# Side-chain swaps in a minibinder against FliW

The target is the flagellar assembly factor FliW from Campylobacter jejuni. The site of interest spans strands, loops and short helices, mixing nonpolar side chains with polar and charged ones.

Target sequence: MTLAVKCPILGFEETKNMEFSTIDEVFVRLKSLDGKDFSFVLINPYLIRPDYEFDIPTYYQELLSLTPESNMKIFNIVAIAKSIEESTVNFLAPVVINLDNNTMVQVILDTVNYPDFFQADQIANYIKK

Starting binder, 63 residues: GISSYAPKQREEAQEFLKSINGMEMLFKRILEKYPELAEYGNPEVSEAYLEFFRERGIGVRER

Folding the sequences together gives this model.
Amino acid sequence: MTLAVKCPILGFEETKNMEFSTIDEVFVRLKSLDGKDFSFVLINPYLIRPDYEFDIPTYYQELLSLTPESNMKIFNIVAIAKSIEESTVNFLAPVVINLDNNTMVQVILDTVNYPDFFQADQIANYIKK
Amino acid sequence: GISSYAPKQREEAQEFLKSINGMEMLFKRILEKYPELAEYGNPEVSEAYLEFFRERGIGVRER
Repeated sequence: MTLAVKCPILGFEETKNMEFSTIDEVFVRLKSLDGKDFSFVLINPYLIRPDYEFDIPTYYQELLSLTPESNMKIFNIVAIAKSIEESTVNFLAPVVINLDNNTMVQVILDTVNYPDFFQADQIANYIKK
Repeated sequence: GISSYAPKQREEAQEFLKSINGMEMLFKRILEKYPELAEYGNPEVSEAYLEFFRERGIGVRER
């Protein structure tokens, strides 16, 4: 499905439309449809960090036309290396999707309010054997 | 404001976690089945993305 990007994505500010698709049970993909040619791989944060929660700043809520009843999804960009032990997840800049109107933004959270959220956190830190 | 709390998405994740033998084994299987995931996180694209945050001093984890 196609999502409209409602706020410039860091490093990819010319991309206004992205194709969302499911890869598997863990990962999803956002593929650019304009601007630079790139894709993000993302994870459902609740698979690795069940207490992951933040307040969505009003600015982003307005851009997405969010209400408490919206069909909203949260995903976090991952940088996949050759192994999961070397792979990272961005908990500081989650992607918020409103499936009711097919819009998305990347939210940049304030580190003062979220001192334990890191832009490149090791996924292995959240996996118990 | 609206929180990121996504009860349906959380419930789906909790149900999925009950159905598997742990996330480590699942990740290994997925990376074997879909080697292109490392290409989607292209090191050059990922490096530029990370450099963007470094230049702004945002969210760097200390060891």

All structures and outcomes here are computed predictions rather than measurements, and real binding may differ. Each round makes one or two swaps in the reference, the best binder so far. The first reference is the starting design, which has no reliable placement on FliW.

## G59→A

Does G59→A make the binder stick better? No, predicted binding stays roughly where it was. Alanine adds a methyl group to a binder loop and only grazes target T111, apparently too little to anchor the binder. The starting design remains the reference.

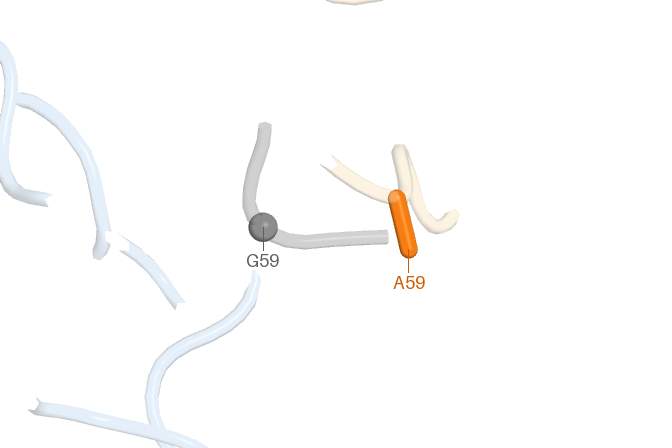
G59→A, with the old binder laid onto the new pose and no target residue near enough to draw; close-ups show old side chains gray, new ones orange and target residues blue. Only one of the repeated predictions is pictured each time, with dashes for its possible hydrogen bonds; the text follows the consensus of the predictions, so the two can differ.

## R10→V

Would you expect R10→V to loosen the binder's hold? No, the predicted hold is about the same. A long, positive side chain in binder helix 1 becomes short and nonpolar, but neither version has a dependable pose from which to read contacts. The swap is dropped.

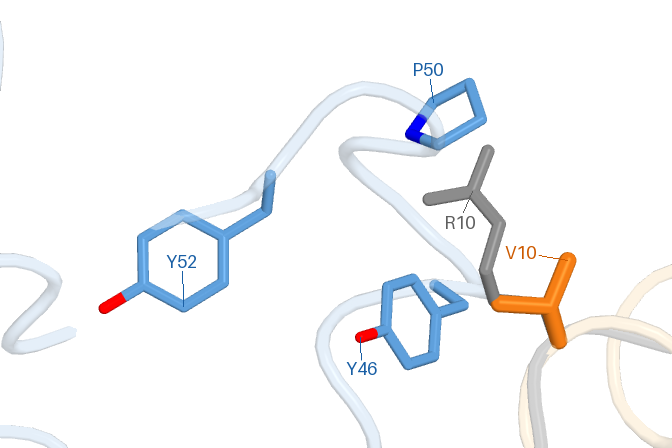
R10→V, with target Y46, P50 and Y52.

## Y40→I and E62→R

Could Y40→I with E62→R give a tighter hold? Yes, the predicted hold is tighter, and the binder now takes a defined position. I40, in its second helix, packs against target V41, a natural pairing of branched nonpolar side chains. R62, in its tail, finds no steady partner. The contacts point toward I40, but the swaps come together, so neither can take the credit. Both enter the reference.

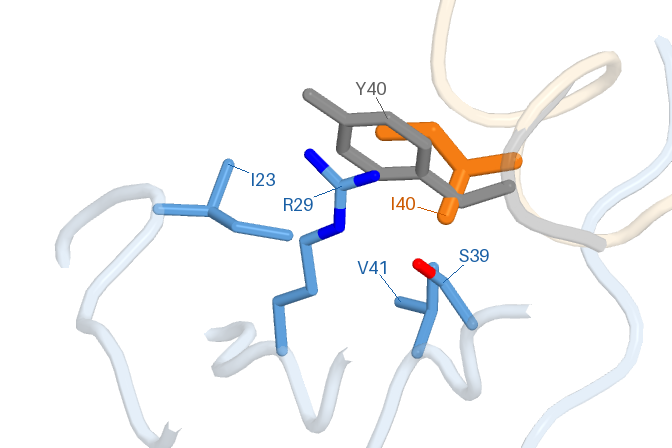
Y40→I, with target I23, R29, S39 and V41.

## A13→Y and L31→Y

Suppose A13→Y and L31→Y are introduced: what happens to binding? It is predicted to weaken greatly. In the reference, A13 of helix 1 nestles against target Y46 and L47, and L31 of helix 2 rests on target S83. With both tyrosines, the binder loses its defined position. Crowding by a large ring is plausible, though either site could be responsible. Neither swap is kept.

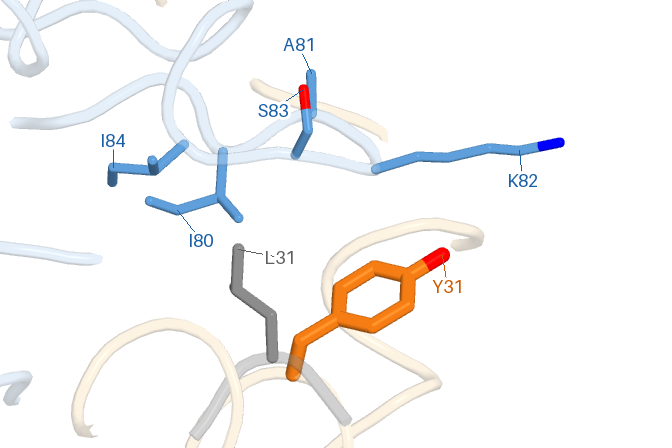
L31→Y, laid onto the earlier pose, with target I80, A81, K82, S83 and I84.

## L26→P

Does L26→P improve or worsen binding? It worsens predicted binding. Binder L26 lies against target V26, whereas the proline variant cannot be placed reliably. Proline removes leucine's nonpolar reach and lacks the backbone NH that a helix uses for hydrogen bonding, so it may disturb both the contact and helix 2. Leucine stays.

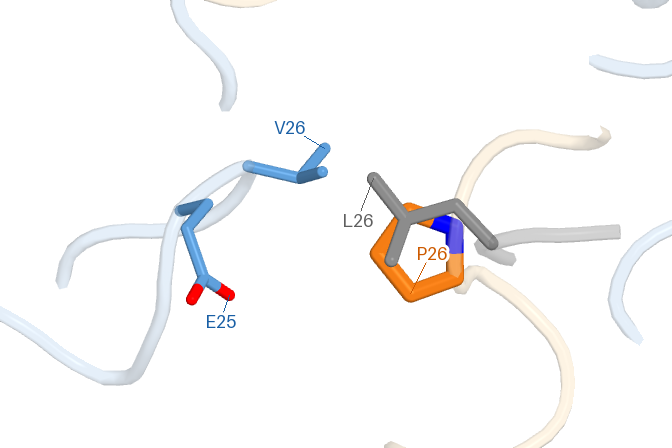
L26→P, with target E25 and V26.

## R61→E

Does the binder stick better with R61→E? No, modelled binding hardly moves. R61 in the binder's tail leans on target F118, while glutamate only brushes target F118, Q119 and A120. Binder Q9 also loses its packing with target I74. Tolerance of a charge reversal suggests that this arginine contributes little here. The reference is unchanged.

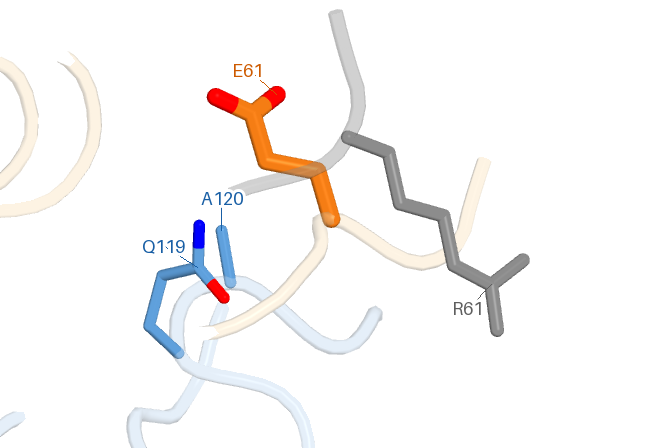
R61→E, with the old binder laid onto the new pose, beside target Q119 and A120.

## S4→E and V45→Q

Would you expect S4→E with V45→Q to loosen the hold? No, the computed hold is essentially unchanged. S4, in the binder's opening loop, hydrogen-bonds to target Y46 and the F54 backbone and packs against target F54 and I74. Glutamate keeps none of this, but the backbones of binder G1 and I2 gain hydrogen bonds to target D55 and E53, which may compensate. In helix 3, position 45 trades faint contact with target F12 and F38 for faint contact with target A79. Both swaps are set aside.

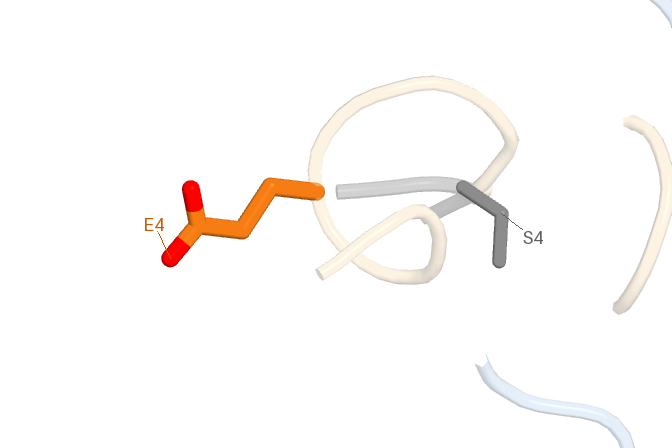
S4→E, with the old binder laid onto the new pose and no target residue close enough to draw.

## L50→N and F52→M

Could L50→N with F52→M tighten the hold? No, it is predicted to stay similar. Both sit in binder helix 3. Leucine packs against target Q119, which the polar asparagine only skims. Methionine preserves phenylalanine's contact with target L10, as a flexible nonpolar chain readily can. Binder F27 loses contact with target I48, with no evident net cost. The reference stands.

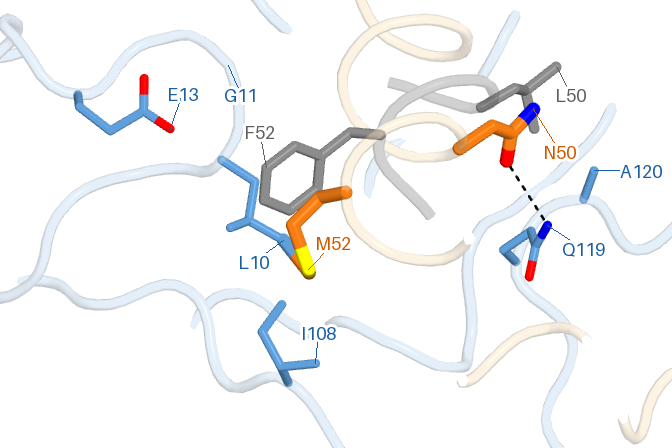
F52→M and L50→N, with target L10, G11, E13, I108, Q119 and A120.

## V45→I

Suppose V45→I is introduced: how does binding respond? Little change is predicted. Valine scarcely reaches target F12 and F38, whereas isoleucine, one carbon larger, settles against the F12 ring. Binder Y49 also gains packing with target L10. These pairings look favorable, so the contacts do not explain the flat result. Valine is retained.

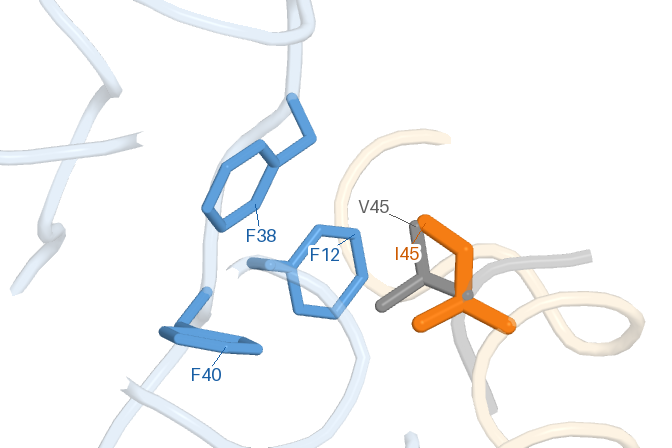
V45→I, with target F12, F38 and F40.

## A13→F and E24→R

Do A13→F and E24→R improve or worsen binding? They worsen it sharply in the prediction, leaving no trustworthy pose. Binder E24, in helix 2, sits near the similarly negative target E85, so arginine might seem helpful. However, phenylalanine puts a ring where binder A13 meets target Y46 and L47. Crowding there could mask any benefit from the charge, but this pair cannot separate the effects. Both are discarded.

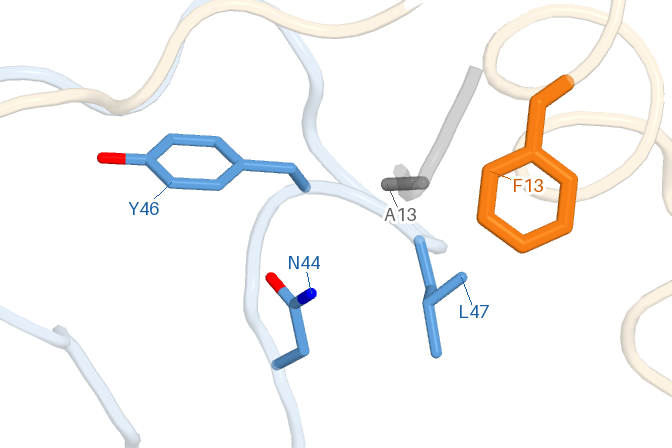
A13→F, laid onto the earlier pose, with target N44, Y46 and L47.

## F52→V

Does F52→V help the binder stick? No, expected binding remains about level. Valine still reaches target L10, while binder F27 again loses contact with target I48. Together with the methionine variant, this suggests that target L10 accepts nonpolar partners of several sizes. The reference keeps phenylalanine.

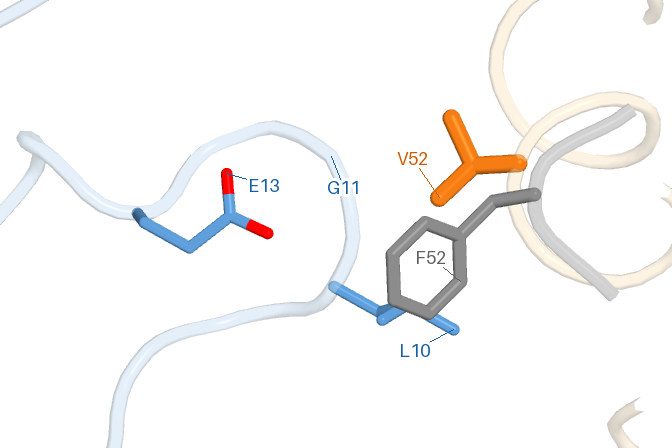
F52→V, with target L10, G11 and E13.

## A13→V

Would you expect A13→V to loosen the hold? Yes, the predicted hold loosens. Alanine fits against target Y46 and L47, but with valine the binder's placement becomes uncertain. This time position 13 changes alone. Valine is bulkier and less suited to a helix, and since the tyrosine and phenylalanine variants also lose their pose, limited room is the simplest shared explanation. Alanine stays.

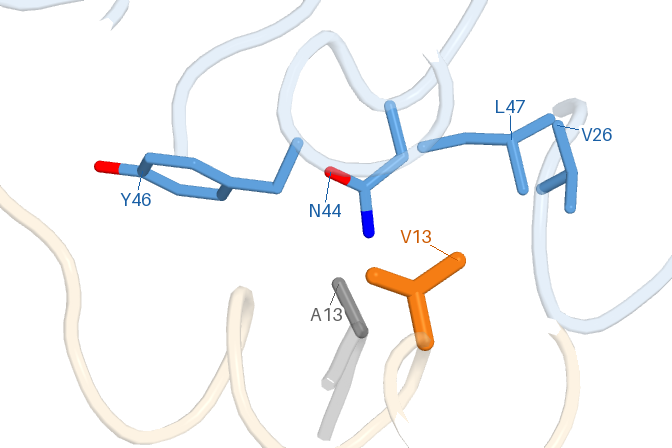
A13→V, with target V26, N44, Y46 and L47.

## I40→L

Could I40→L give a tighter hold? No, the modelled hold stays similar. Leucine keeps isoleucine's contact with target V41 and also reaches target R29 and S39, while binder R61 gains a salt bridge to target D121. This strand surface seems to accept either aliphatic shape, and the extra contacts bring no clear advantage. Isoleucine remains.

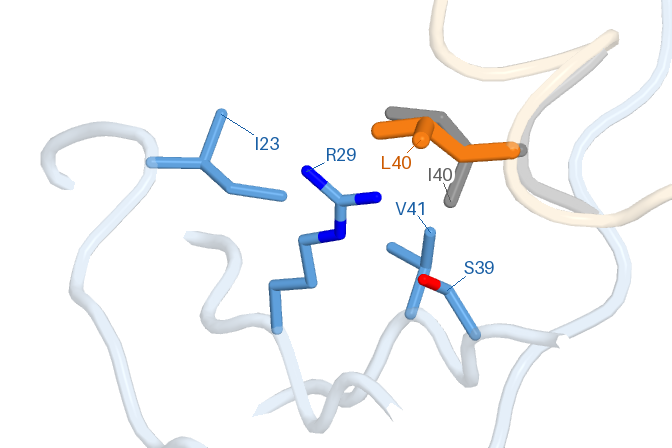
I40→L, with target I23, R29, S39 and V41.

## R29→F

Suppose R29→F is introduced: what becomes of binding? It is predicted to improve greatly. Arginine at this helix 2 position has no stable target contact, whereas phenylalanine lies against target D24 and V26. Its ring probably covers nonpolar surface that the flexible, charged arginine leaves open.

Neighboring contacts shift too. Binder L26 moves from target V26 to L47, binder I30 gains target I84, and binder K33 gains target D24. Binder M23 leaves target V26, and binder E24 is no longer near the like charge of target E85. The gain may therefore reflect better seating of the whole helix. F29 joins the reference.

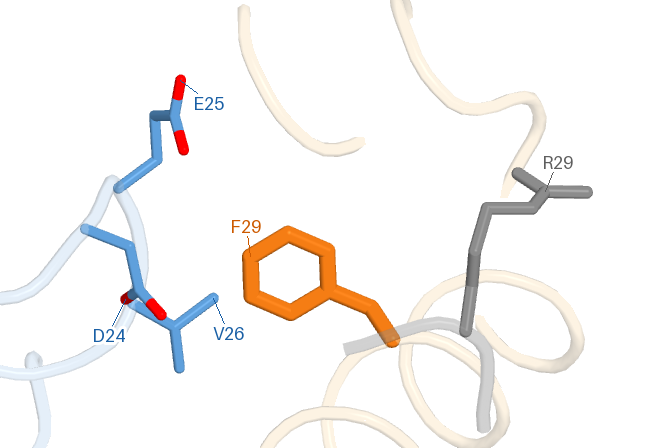
R29→F, with the old binder laid onto the new pose, beside target D24, E25 and V26.

## P43→I

Does P43→I improve or worsen binding? It improves predicted binding. Proline, early in binder helix 3, has no lasting contact with FliW. Isoleucine reaches I80 and A81 in a target loop, plausibly giving those nonpolar residues a matching cover.

Farther away, binder S3 gains packing with target E53, and the backbone hydrogen bond to target Y46 passes from binder S4 to A6. Binder Q9 loses its packing with target I74, and binder R10 its bond to the target Y52 backbone. I43 is carried forward.

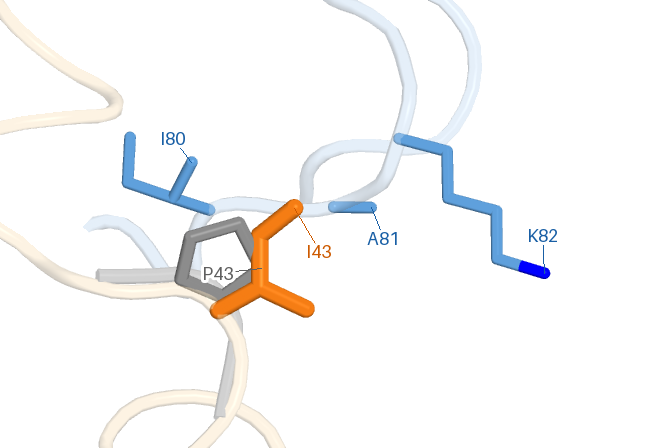
P43→I, with target I80, A81 and K82.

## A6→V and F53→L

Do A6→V and F53→L make the binder stick better? No, predicted binding becomes much worse. In the opening loop, V6 keeps the backbone bond to target Y46 and adds contact with target M72. In helix 3, F53 spans target L10, A93 and Q119, but leucine retains only Q119.

Binder Y34 also loses hydrogen bonds to the backbone of target A81 and S83, and binder K33 its packing with target D24. New contacts from binder Y5, L26 and F27 do not make up the difference. Losing the ring is a plausible cause, although its effect is not isolated. Neither swap is kept.

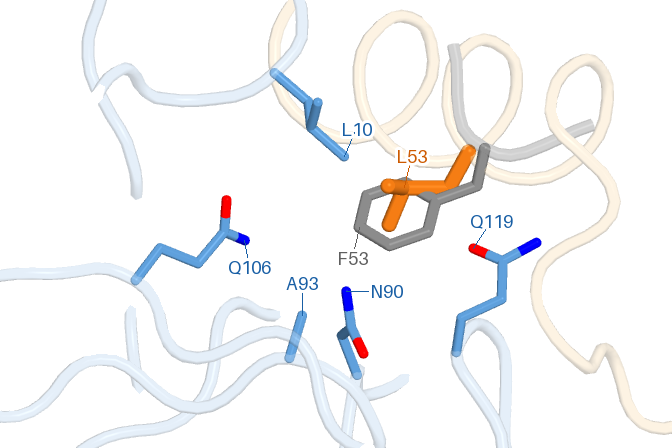
F53→L, with target L10, N90, A93, Q106 and Q119.

## V60→I

Would you expect V60→I to loosen the hold? No, the predicted hold is much the same. Valine in the binder's tail only grazes target F118 and Q119, and isoleucine has no consistent partner, so there seems to be little to lose. The reference keeps valine.

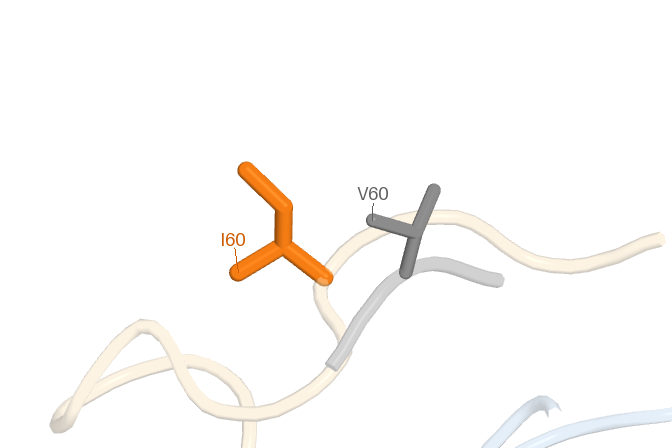
V60→I, with no target residue near enough to show.

## F52→Y and I58→L

Could F52→Y with I58→L tighten the hold? No, the computed hold stays similar. Tyrosine preserves the ring's packing against target L10, G11 and F12 and adds a hydrogen bond to target K36. In the binder's tail, position 58 exchanges target L10 for I108, another nonpolar partner. The new hydrogen bond may do little more than replace bonds to water. Neither swap is adopted.

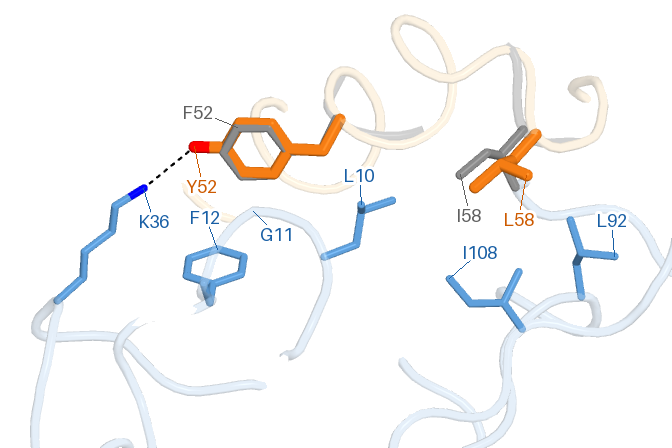
F52→Y and I58→L, with target L10, G11, F12, K36, L92 and I108.

## What FliW wants from a binder

The best design carries Y40→I, E62→R, R29→F and P43→I. It has a confidently modelled interface and is predicted to bind far better than the start.

Its sequence: GISSYAPKQREEAQEFLKSINGMEMLFKFILEKYPELAEIGNIEVSEAYLEFFRERGIGVRRR

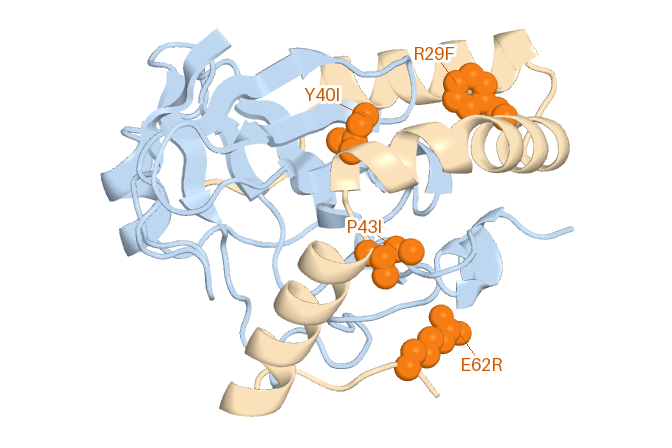
The final complex, with FliW pale blue, the binder pale orange and side chains that differ from the start as orange spheres.

The predictions favor nonpolar side chains that reach nonpolar patches on FliW. The clearest cases are binder F29 against target D24 and V26, and binder I43 against target I80 and A81. Either isoleucine or leucine suits position 40, beside target V41. Binder F53 is worth preserving against target L10 and A93, though that evidence comes from a paired swap.

Polar contacts surround this packing. In the final model, binder Y34 hydrogen-bonds to the target backbone from A81 to S83, and binder E12, K33 and R62 form salt bridges with target K73, D24 and D121, respectively. None of these is tested alone.

Binder positions 45, 52, 60 and 61 tolerate the swaps tried without clear gain. The predictions favor keeping alanine at position 13, against target Y46 and L47, and leucine at position 26. They argue against added bulk at the former and a helix-breaking proline at the latter.